# Tuning a minibinder against bacterioferritin

The starting design is a 67-residue minibinder that lays its first two helices against bacterioferritin, a bacterial iron-storage protein. All structures and binding outcomes here come from computer prediction, not experiment.

Target sequence: MKITKKKLIEELNKDLEWEYAAAVQYVQHAAAISGPQYDSIQKELIIHSQEEMQHAVMLSEQIDFLGGVPTIDVEKRAISSTPREMLKQDLWGEDNAITRYKERIAQAEALQEYGLRRILEDILIQEEEHKRDIANALDSK

Starting binder: RFKSPDKIFKKILKRLFERGKDSKDIEAAFTLYLAEQDGKGKSEEEQLKIGKEKVKKLKEEVKKELQ

Predicted starting complex, target first:
């Protein structure tokens, strides 16, 4: 079934809600994570939060360019009390994002939105880097 | 044309305030983002100070606009 431009805008807005949620979750975990073994990943979580907010700006600009209205809603986020559970939640979030952006890239291509496709591919690369950072932190002990 | 992150933040704050919801979490995320954006080239300590001051200013602007 062919995707429409209207449906693509709806899906991009869902992605935008998740980006705000991710940015919030990363700053919460960066503030809460403790222990000398987590010092390195804590600094990465701050960078991840900043990058997720940049993704939100990029998506907002693309949604507006396509004639949509960028959402200001934030998706639900989980809260955890332990560093390992925080990192597991972050890993789940990155897996979710990677799945969504692979689908979004295919949708953009189907509508010949090549500029949007390039933006989404750049975002996907960063989400994969985030996943690798988190997975490494979970394995290092 | 979509504008600056400042306008995005103010819109989110207005919606949260109108719904009676806490804004602390999104303020923290924007503090880090605006710290990097507006404090580029400065120390981490100076960047955080800039981000905090900017968020405080934008929050006060929203409160005034909602009066």

In the binder's first helix, Ile8 and Ile12 meet target Tyr20, while Arg15 and Arg19 form salt bridges with target Asp73, in a loop. The second helix places Ala29, Phe30, Leu32 and Tyr33 against the target's helices, and Asp25 pairs with target Arg77.

Every substitution is in the binder. Each variant is built from and compared with the template, the best design so far.

## 1. What does Tyr33 to Ala do?

Result: Computed binding goes down sharply. In the second helix, Tyr33 lies across target Gln50, Met53, Gln54 and Val57 and hydrogen-bonds to Gln54. Alanine's methyl group can replace neither ring nor hydroxyl, which probably explains why the variant cannot be placed reliably.

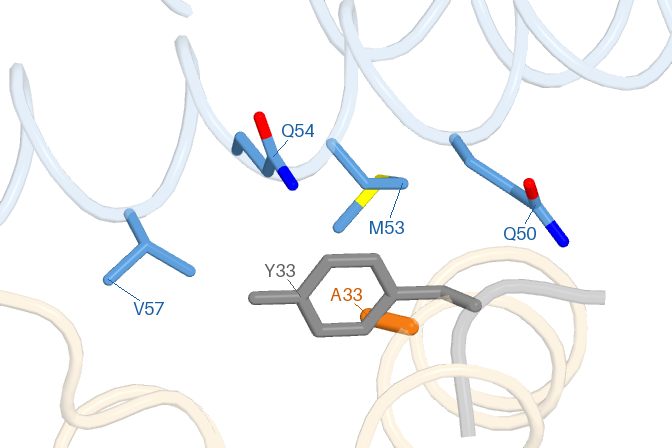
Tyr33 to Ala beside target Gln50, Met53, Gln54 and Val57, with the old side chain gray, the new one orange and the target's residues blue. Dashes in these pictures mark polar contacts in a single prediction; a bond that most other predictions lack is treated as absent in the text.

## 2. How do Ser4 to Pro, Phe30 to Met and Leu32 to Ile fare?

Result: Predicted affinity is lower. In the template, Phe30 rests on target Met53, Leu32 meets target Val27 and Ile46, and Ser4 makes no lasting contact. Reshaping two hydrophobic side chains may spoil the fit, but the variant's placement is too uncertain to single out a cause.

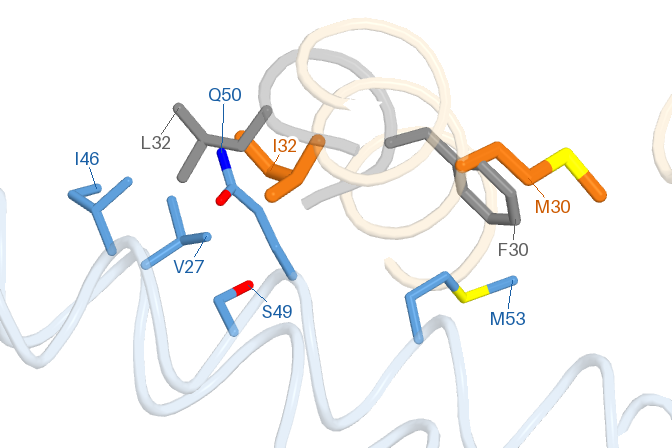
Leu32 to Ile and Phe30 to Met, with target Val27, Ile46, Gln50 and Met53.

## 3. What about Arg19 to Glu, Ile26 to Leu and Leu32 to Ile?

Result: Predicted affinity increases, and this variant becomes the template. Ile26 only grazes the target, whereas Leu26 settles against target Val24 and Val74. Binder Phe9 also reaches target Met53. Ile32 keeps a backbone hydrogen bond to target Gln50 but leaves Val27 and Ile46, and Glu19 gives up the salt bridge to target Asp73. New hydrophobic contact may outweigh these losses, though no substitution is tested alone.

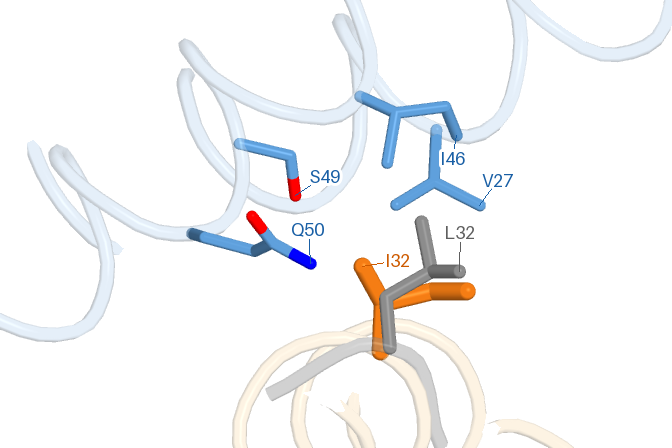
Leu32 to Ile, with target Val27, Ile46, Ser49 and Gln50.

## 4. What follows from Ala29 to Lys with Tyr33 to Glu?

Result: The pair is predicted to be strongly deleterious, and no dependable complex emerges. Ala29 sits against target Ala23 and Val24, a nonpolar spot that probably suits a long, charged lysine poorly. Glutamate also removes the ring covering target Met53. Either could be responsible.

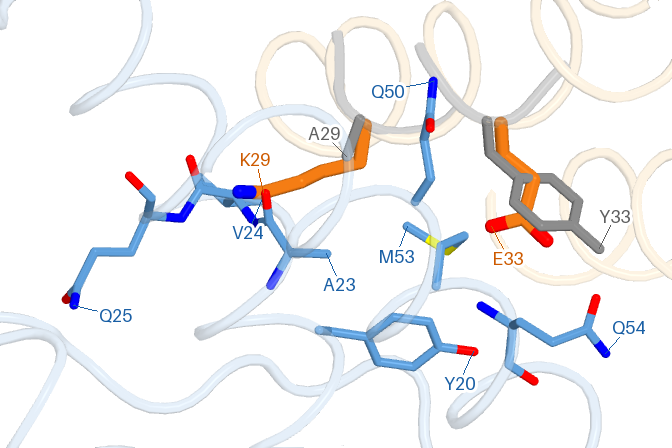
Ala29 to Lys and Tyr33 to Glu, laid onto the template's pose, with target Ala23, Val24, Gln50, Met53 and Gln54.

## 5. How does binding respond to Arg1 to His, Phe2 to Ile and Asp25 to Glu?

Result: Predicted affinity is much lower. In the binder's N-terminal loop, Phe2 lies against target Ser60, Glu61 and Asp64, and Arg1 brushes Asp64. Neither replacement holds a contact. Glu25 still meets target Val24, but binder Ala29 leaves it, and Ile32 loses its hydrogen bond. The blame cannot be divided.

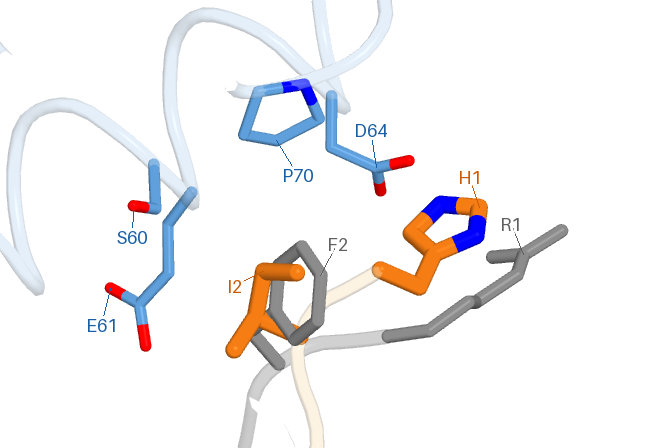
Phe2 to Ile and Arg1 to His, with target Ser60, Glu61 and Asp64.

## 6. What do Phe2 to Asn and Arg15 to Met do?

Result: Computed binding goes down steeply. Met15, in the first helix, preserves arginine's contact with target Ile72, though without the charge. Small, polar Asn2 loses the phenylalanine's contacts. Both replacements of Phe2 suggest that its ring helps in this pose, although neither comes alone.

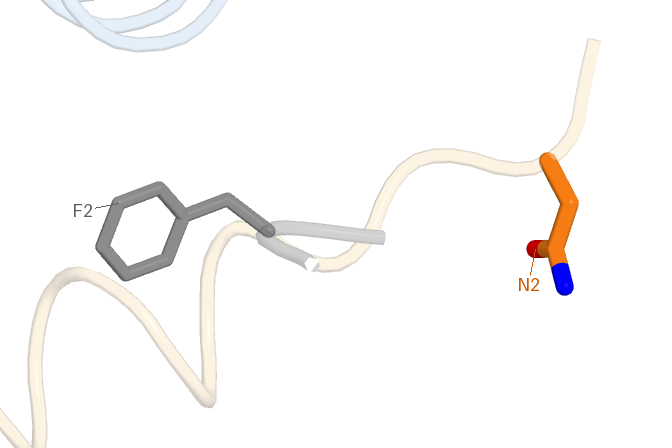
Phe2 to Asn, with the old binder laid onto the new pose and no target residue close enough to draw.

## 7. How do Ser4 to Pro and Asp6 to Glu fare?

Result: The pair is predicted to be beneficial and is carried into the template. Neither position, near the start of the first helix, holds a target contact before or after, yet the binder repositions. Arg15 gains target Val69, Leu16 gains target Ile72 and Asp25 gains target Val74. Meanwhile Phe2 leaves target Glu61, Ile8 leaves target Val57 and Ile12 leaves target Tyr20. The effect seems indirect, perhaps through proline stiffening the backbone.

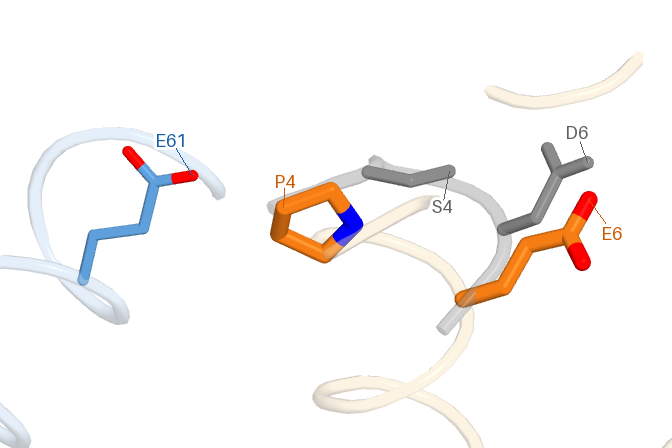
Ser4 to Pro and Asp6 to Glu, with target Glu61.

## 8. What does Pro5 to Ser do?

Result: The substitution is predicted to be neutral, so the template keeps Pro5. Both residues touch target Val57 from the start of the first helix, suggesting that either small side chain serves. A new salt bridge between binder Lys11 and target Asp64 brings no evident benefit.

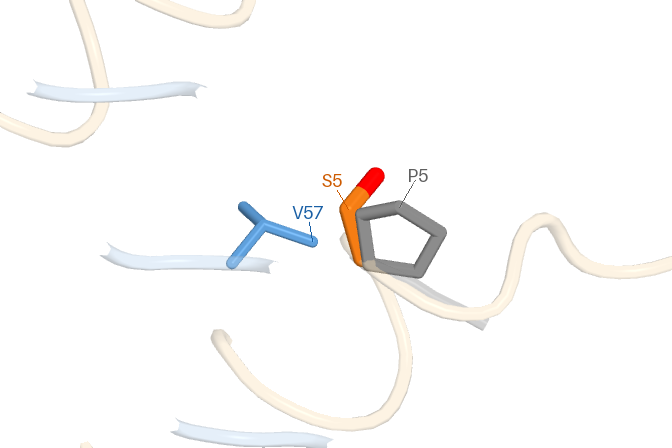
Pro5 to Ser, with target Val57.

## 9. What about Ile8 to Tyr, Ala29 to Arg and Glu36 to Asp?

Result: Predicted affinity decreases greatly, and the binder has no trustworthy placement. In the template, Ile8 meets target Ser60 and Glu61, Ala29 meets target Met53, and Glu36 meets target Gln50. Tyrosine and arginine may crowd the interface, while the shorter aspartate may fall out of reach.

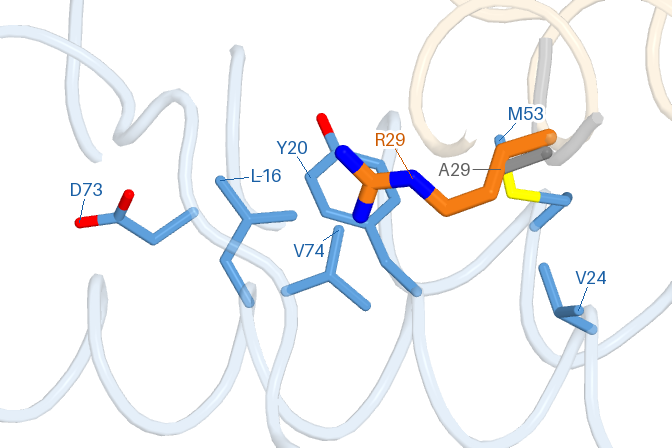
Ala29 to Arg, laid onto the template's pose, with target Tyr20, Val24 and Met53.

## 10. How does Leu26 to Arg fare?

Result: Computed binding goes down. Leu26 nestles among target Tyr20, Ile72 and Val74. Arginine keeps Val74 and hydrogen-bonds to the Ile72 backbone, but the binder moves, and its first helix loses contacts with target Val57, Glu61 and Val69. New contacts elsewhere apparently cannot make up for displacing leucine from this hydrophobic patch.

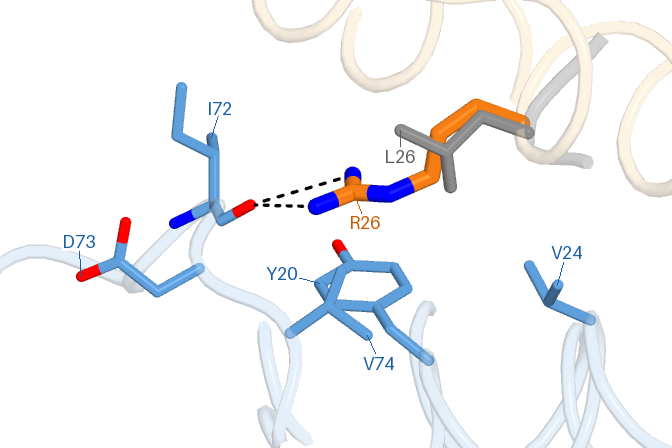
Leu26 to Arg, with the old binder laid onto the new pose, beside target Tyr20, Ile72 and Val74.

## 11. What do Glu19 to Tyr, Leu26 to Phe and Gln37 to Ser do?

Result: Together they are predicted to be highly deleterious, leaving the binder's position unresolved. Glu19 only skims target Ile72, and Gln37 has no regular partner. That makes position 26 the likeliest suspect, since a rigid ring may not fit where leucine does, but this is not isolated.

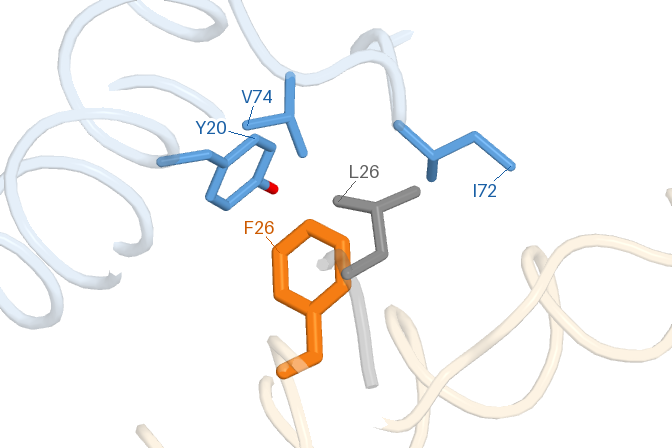
Leu26 to Phe, with target Tyr20, Ile72 and Val74.

## 12. What follows from Leu16 to Met, Phe30 to Met and Ile32 to Leu?

Result: Predicted affinity is far lower. Met16 loosens from target Ile72, and Met30 loses the ring contact with target Tyr20. Ile32 in this template reaches target Ala23, Val27, Ser49, Gln50 and Met53, whereas Leu32 retains only Val27. All three replacements are hydrophobic, so shape appears to matter too.

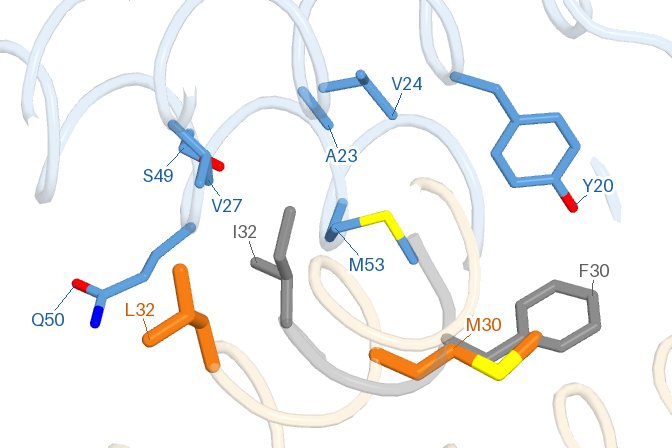
Ile32 to Leu and Phe30 to Met, with target Tyr20, Ala23, Val27, Gln50 and Met53.

## 13. What does Ile8 to Val do?

Result: Computed binding goes down by a wide margin. Valine, one carbon smaller, meets target Val57 instead of Ser60 and Glu61. Farther away, Ile12 loses target Ile72, Arg15 loses target Val69, and Phe30 trades target Tyr20 for Met53. Isoleucine's size may help set how both helices sit.

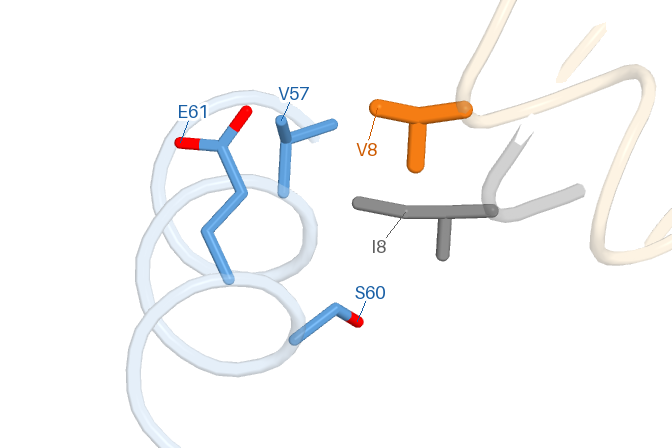
Ile8 to Val, with target Val57, Ser60 and Glu61.

## 14. How do Lys11 to Ala and Lys21 to Glu fare?

Result: Predicted affinity decreases. Lys11 lightly touches target Asp64, and Lys21, in the loop after the first helix, lightly touches target Ile72. After substitution the binder slides, losing contacts with target Val57, Glu61 and Val69, although Arg15 gains a salt bridge to target Asp73. Removing positive charge near the target's aspartates may contribute.

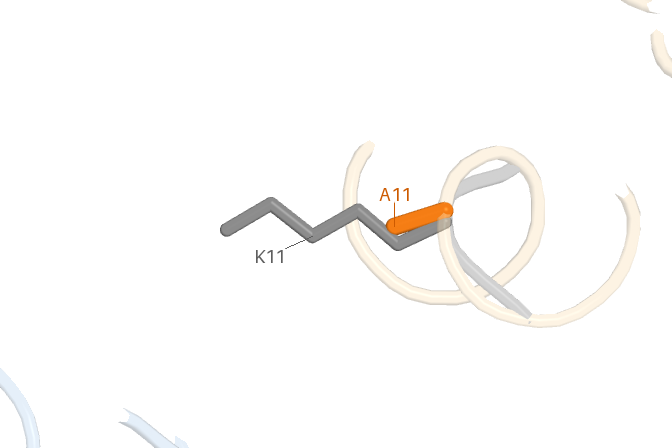
Lys11 to Ala, with the old binder laid onto the new pose and no target residue close enough to draw.

## 15. What about Ala29 to Phe?

Result: The substitution is predicted to be severely deleterious, with no credible docking arrangement. Ala29 lies directly against target Met53. Phenylalanine is uncharged, yet it fares as poorly as the variants carrying lysine or arginine here, so lack of room is the simplest shared explanation.

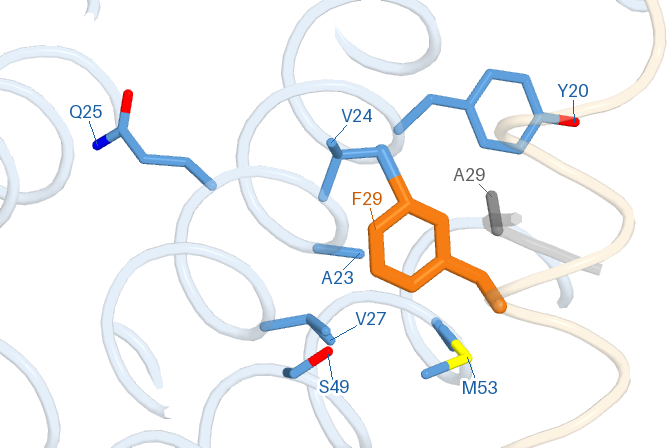
Ala29 to Phe, with target Tyr20, Ala23, Val24 and Met53.

## 16. What do Phe30 to Leu and Gln37 to Ile do?

Result: Predicted affinity is substantially lower. Leu30 loses target Tyr20 and only grazes Met53, while binder Ile32 lets go of target Ala23 and Met53. Position 37 stays clear of the target either way. As with methionine at position 30, the missing aromatic ring is a plausible but unproven cause.

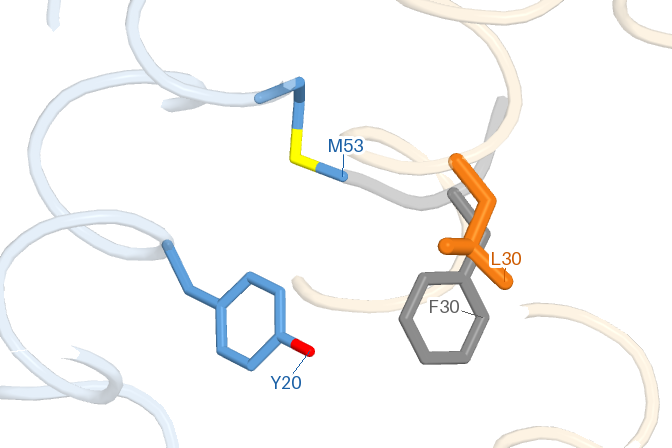
Phe30 to Leu, with target Tyr20 and Met53.

## 17. How does Leu16 to Ile fare?

Result: Computed binding goes down markedly. Both residues rest against target Ile72, and binder Lys21 even gains a salt bridge to target Asp73, so the contacts do not explain the drop. Isoleucine branches closer to the backbone, which might disturb the first helix.

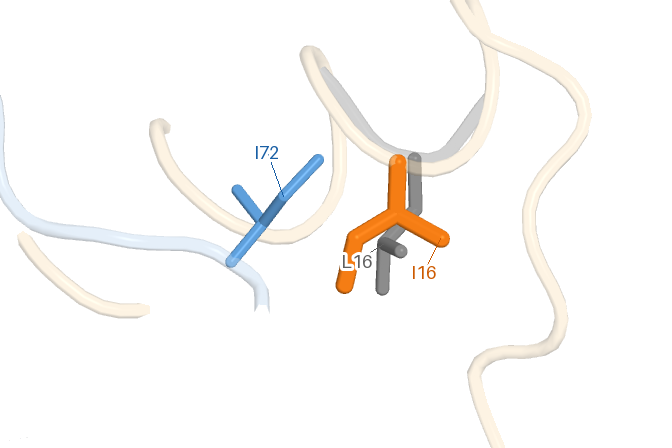
Leu16 to Ile, with target Ile72.

## 18. What does Glu19 to Asn do?

Result: Predicted affinity is higher, and Asn19 joins the template. Both side chains merely brush target Ile72, so no new contact accounts for the gain. Removing a negative charge near target Asp73 may ease repulsion, without adding the bulk of a tyrosine.

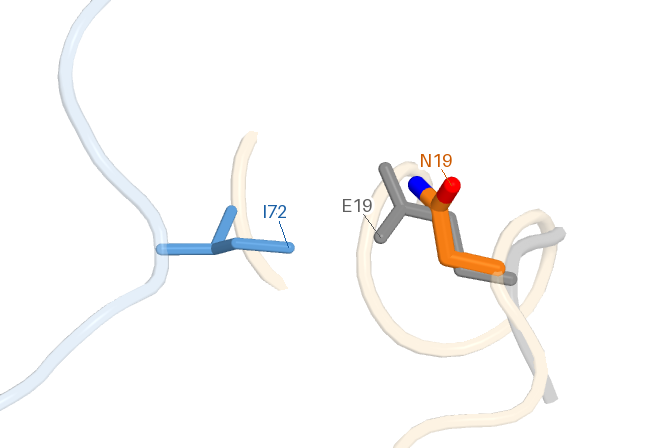
Glu19 to Asn, with target Ile72.

## 19. What about Asp25 to Glu, Tyr33 to Ala and Glu36 to Gly?

Result: Predicted affinity decreases sharply. Glu25 keeps the salt bridge to target Arg77 but loses Val74. Ala33 and Gly36 fall out of contact, and binder Phe30 and Ile32 also lose partners. Variant 1 suggests that removing Tyr33 could be enough by itself.

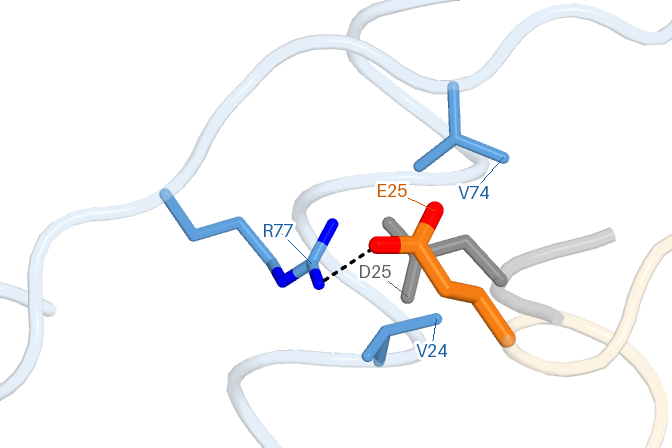
Asp25 to Glu, with target Val24, Val74 and Arg77.

## The best design

Variant 18 is the best overall, with a confidently modelled interface and much higher predicted affinity than the start. It carries Ser4 to Pro, Asp6 to Glu, Arg19 to Asn, Ile26 to Leu and Leu32 to Ile.

Final binder: RFKPPEKIFKKILKRLFENGKDSKDLEAAFTIYLAEQDGKGKSEEEQLKIGKEKVKKLKEEVKKELQ

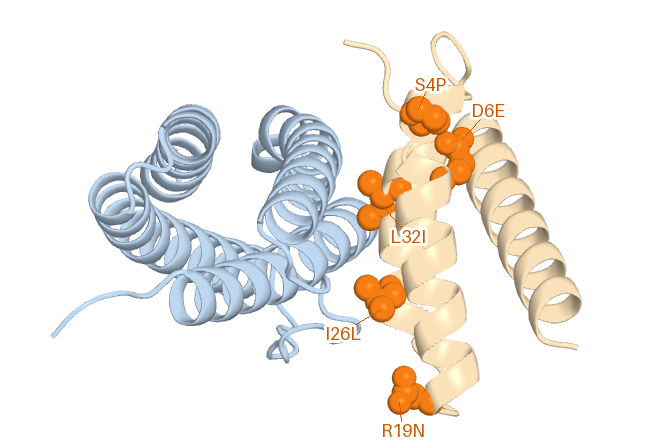
The final complex, with the target pale blue, the binder pale orange and the side chains that differ from the start as orange spheres.

## What this target wants

The predictions favor closely fitted hydrophobic side chains. On the binder's second helix, that means Leu26 among target Tyr20, Ile72 and Val74, a small Ala29 against target Met53, and Tyr33 across target Met53, Gln54 and Val57. Combined substitutions also point, less firmly, to aromatic Phe30 against target Tyr20, Ile32 near target Val27, and Asp25 paired with target Arg77.

On the first helix, they favor Ile8 beside target Ser60 and Glu61, with Leu16 against target Ile72 and a small, neutral Asn19 nearby. Phe9, Ile12 and Arg15 complete this side of the modelled interface, though none is tested alone.

The predictions argue against bulk at position 29, arginine at 26, losing the rings at 30 and 33, and even conservative swaps at 8 and 16. An added salt bridge or hydrogen bond is not, by itself, a sign of higher predicted affinity.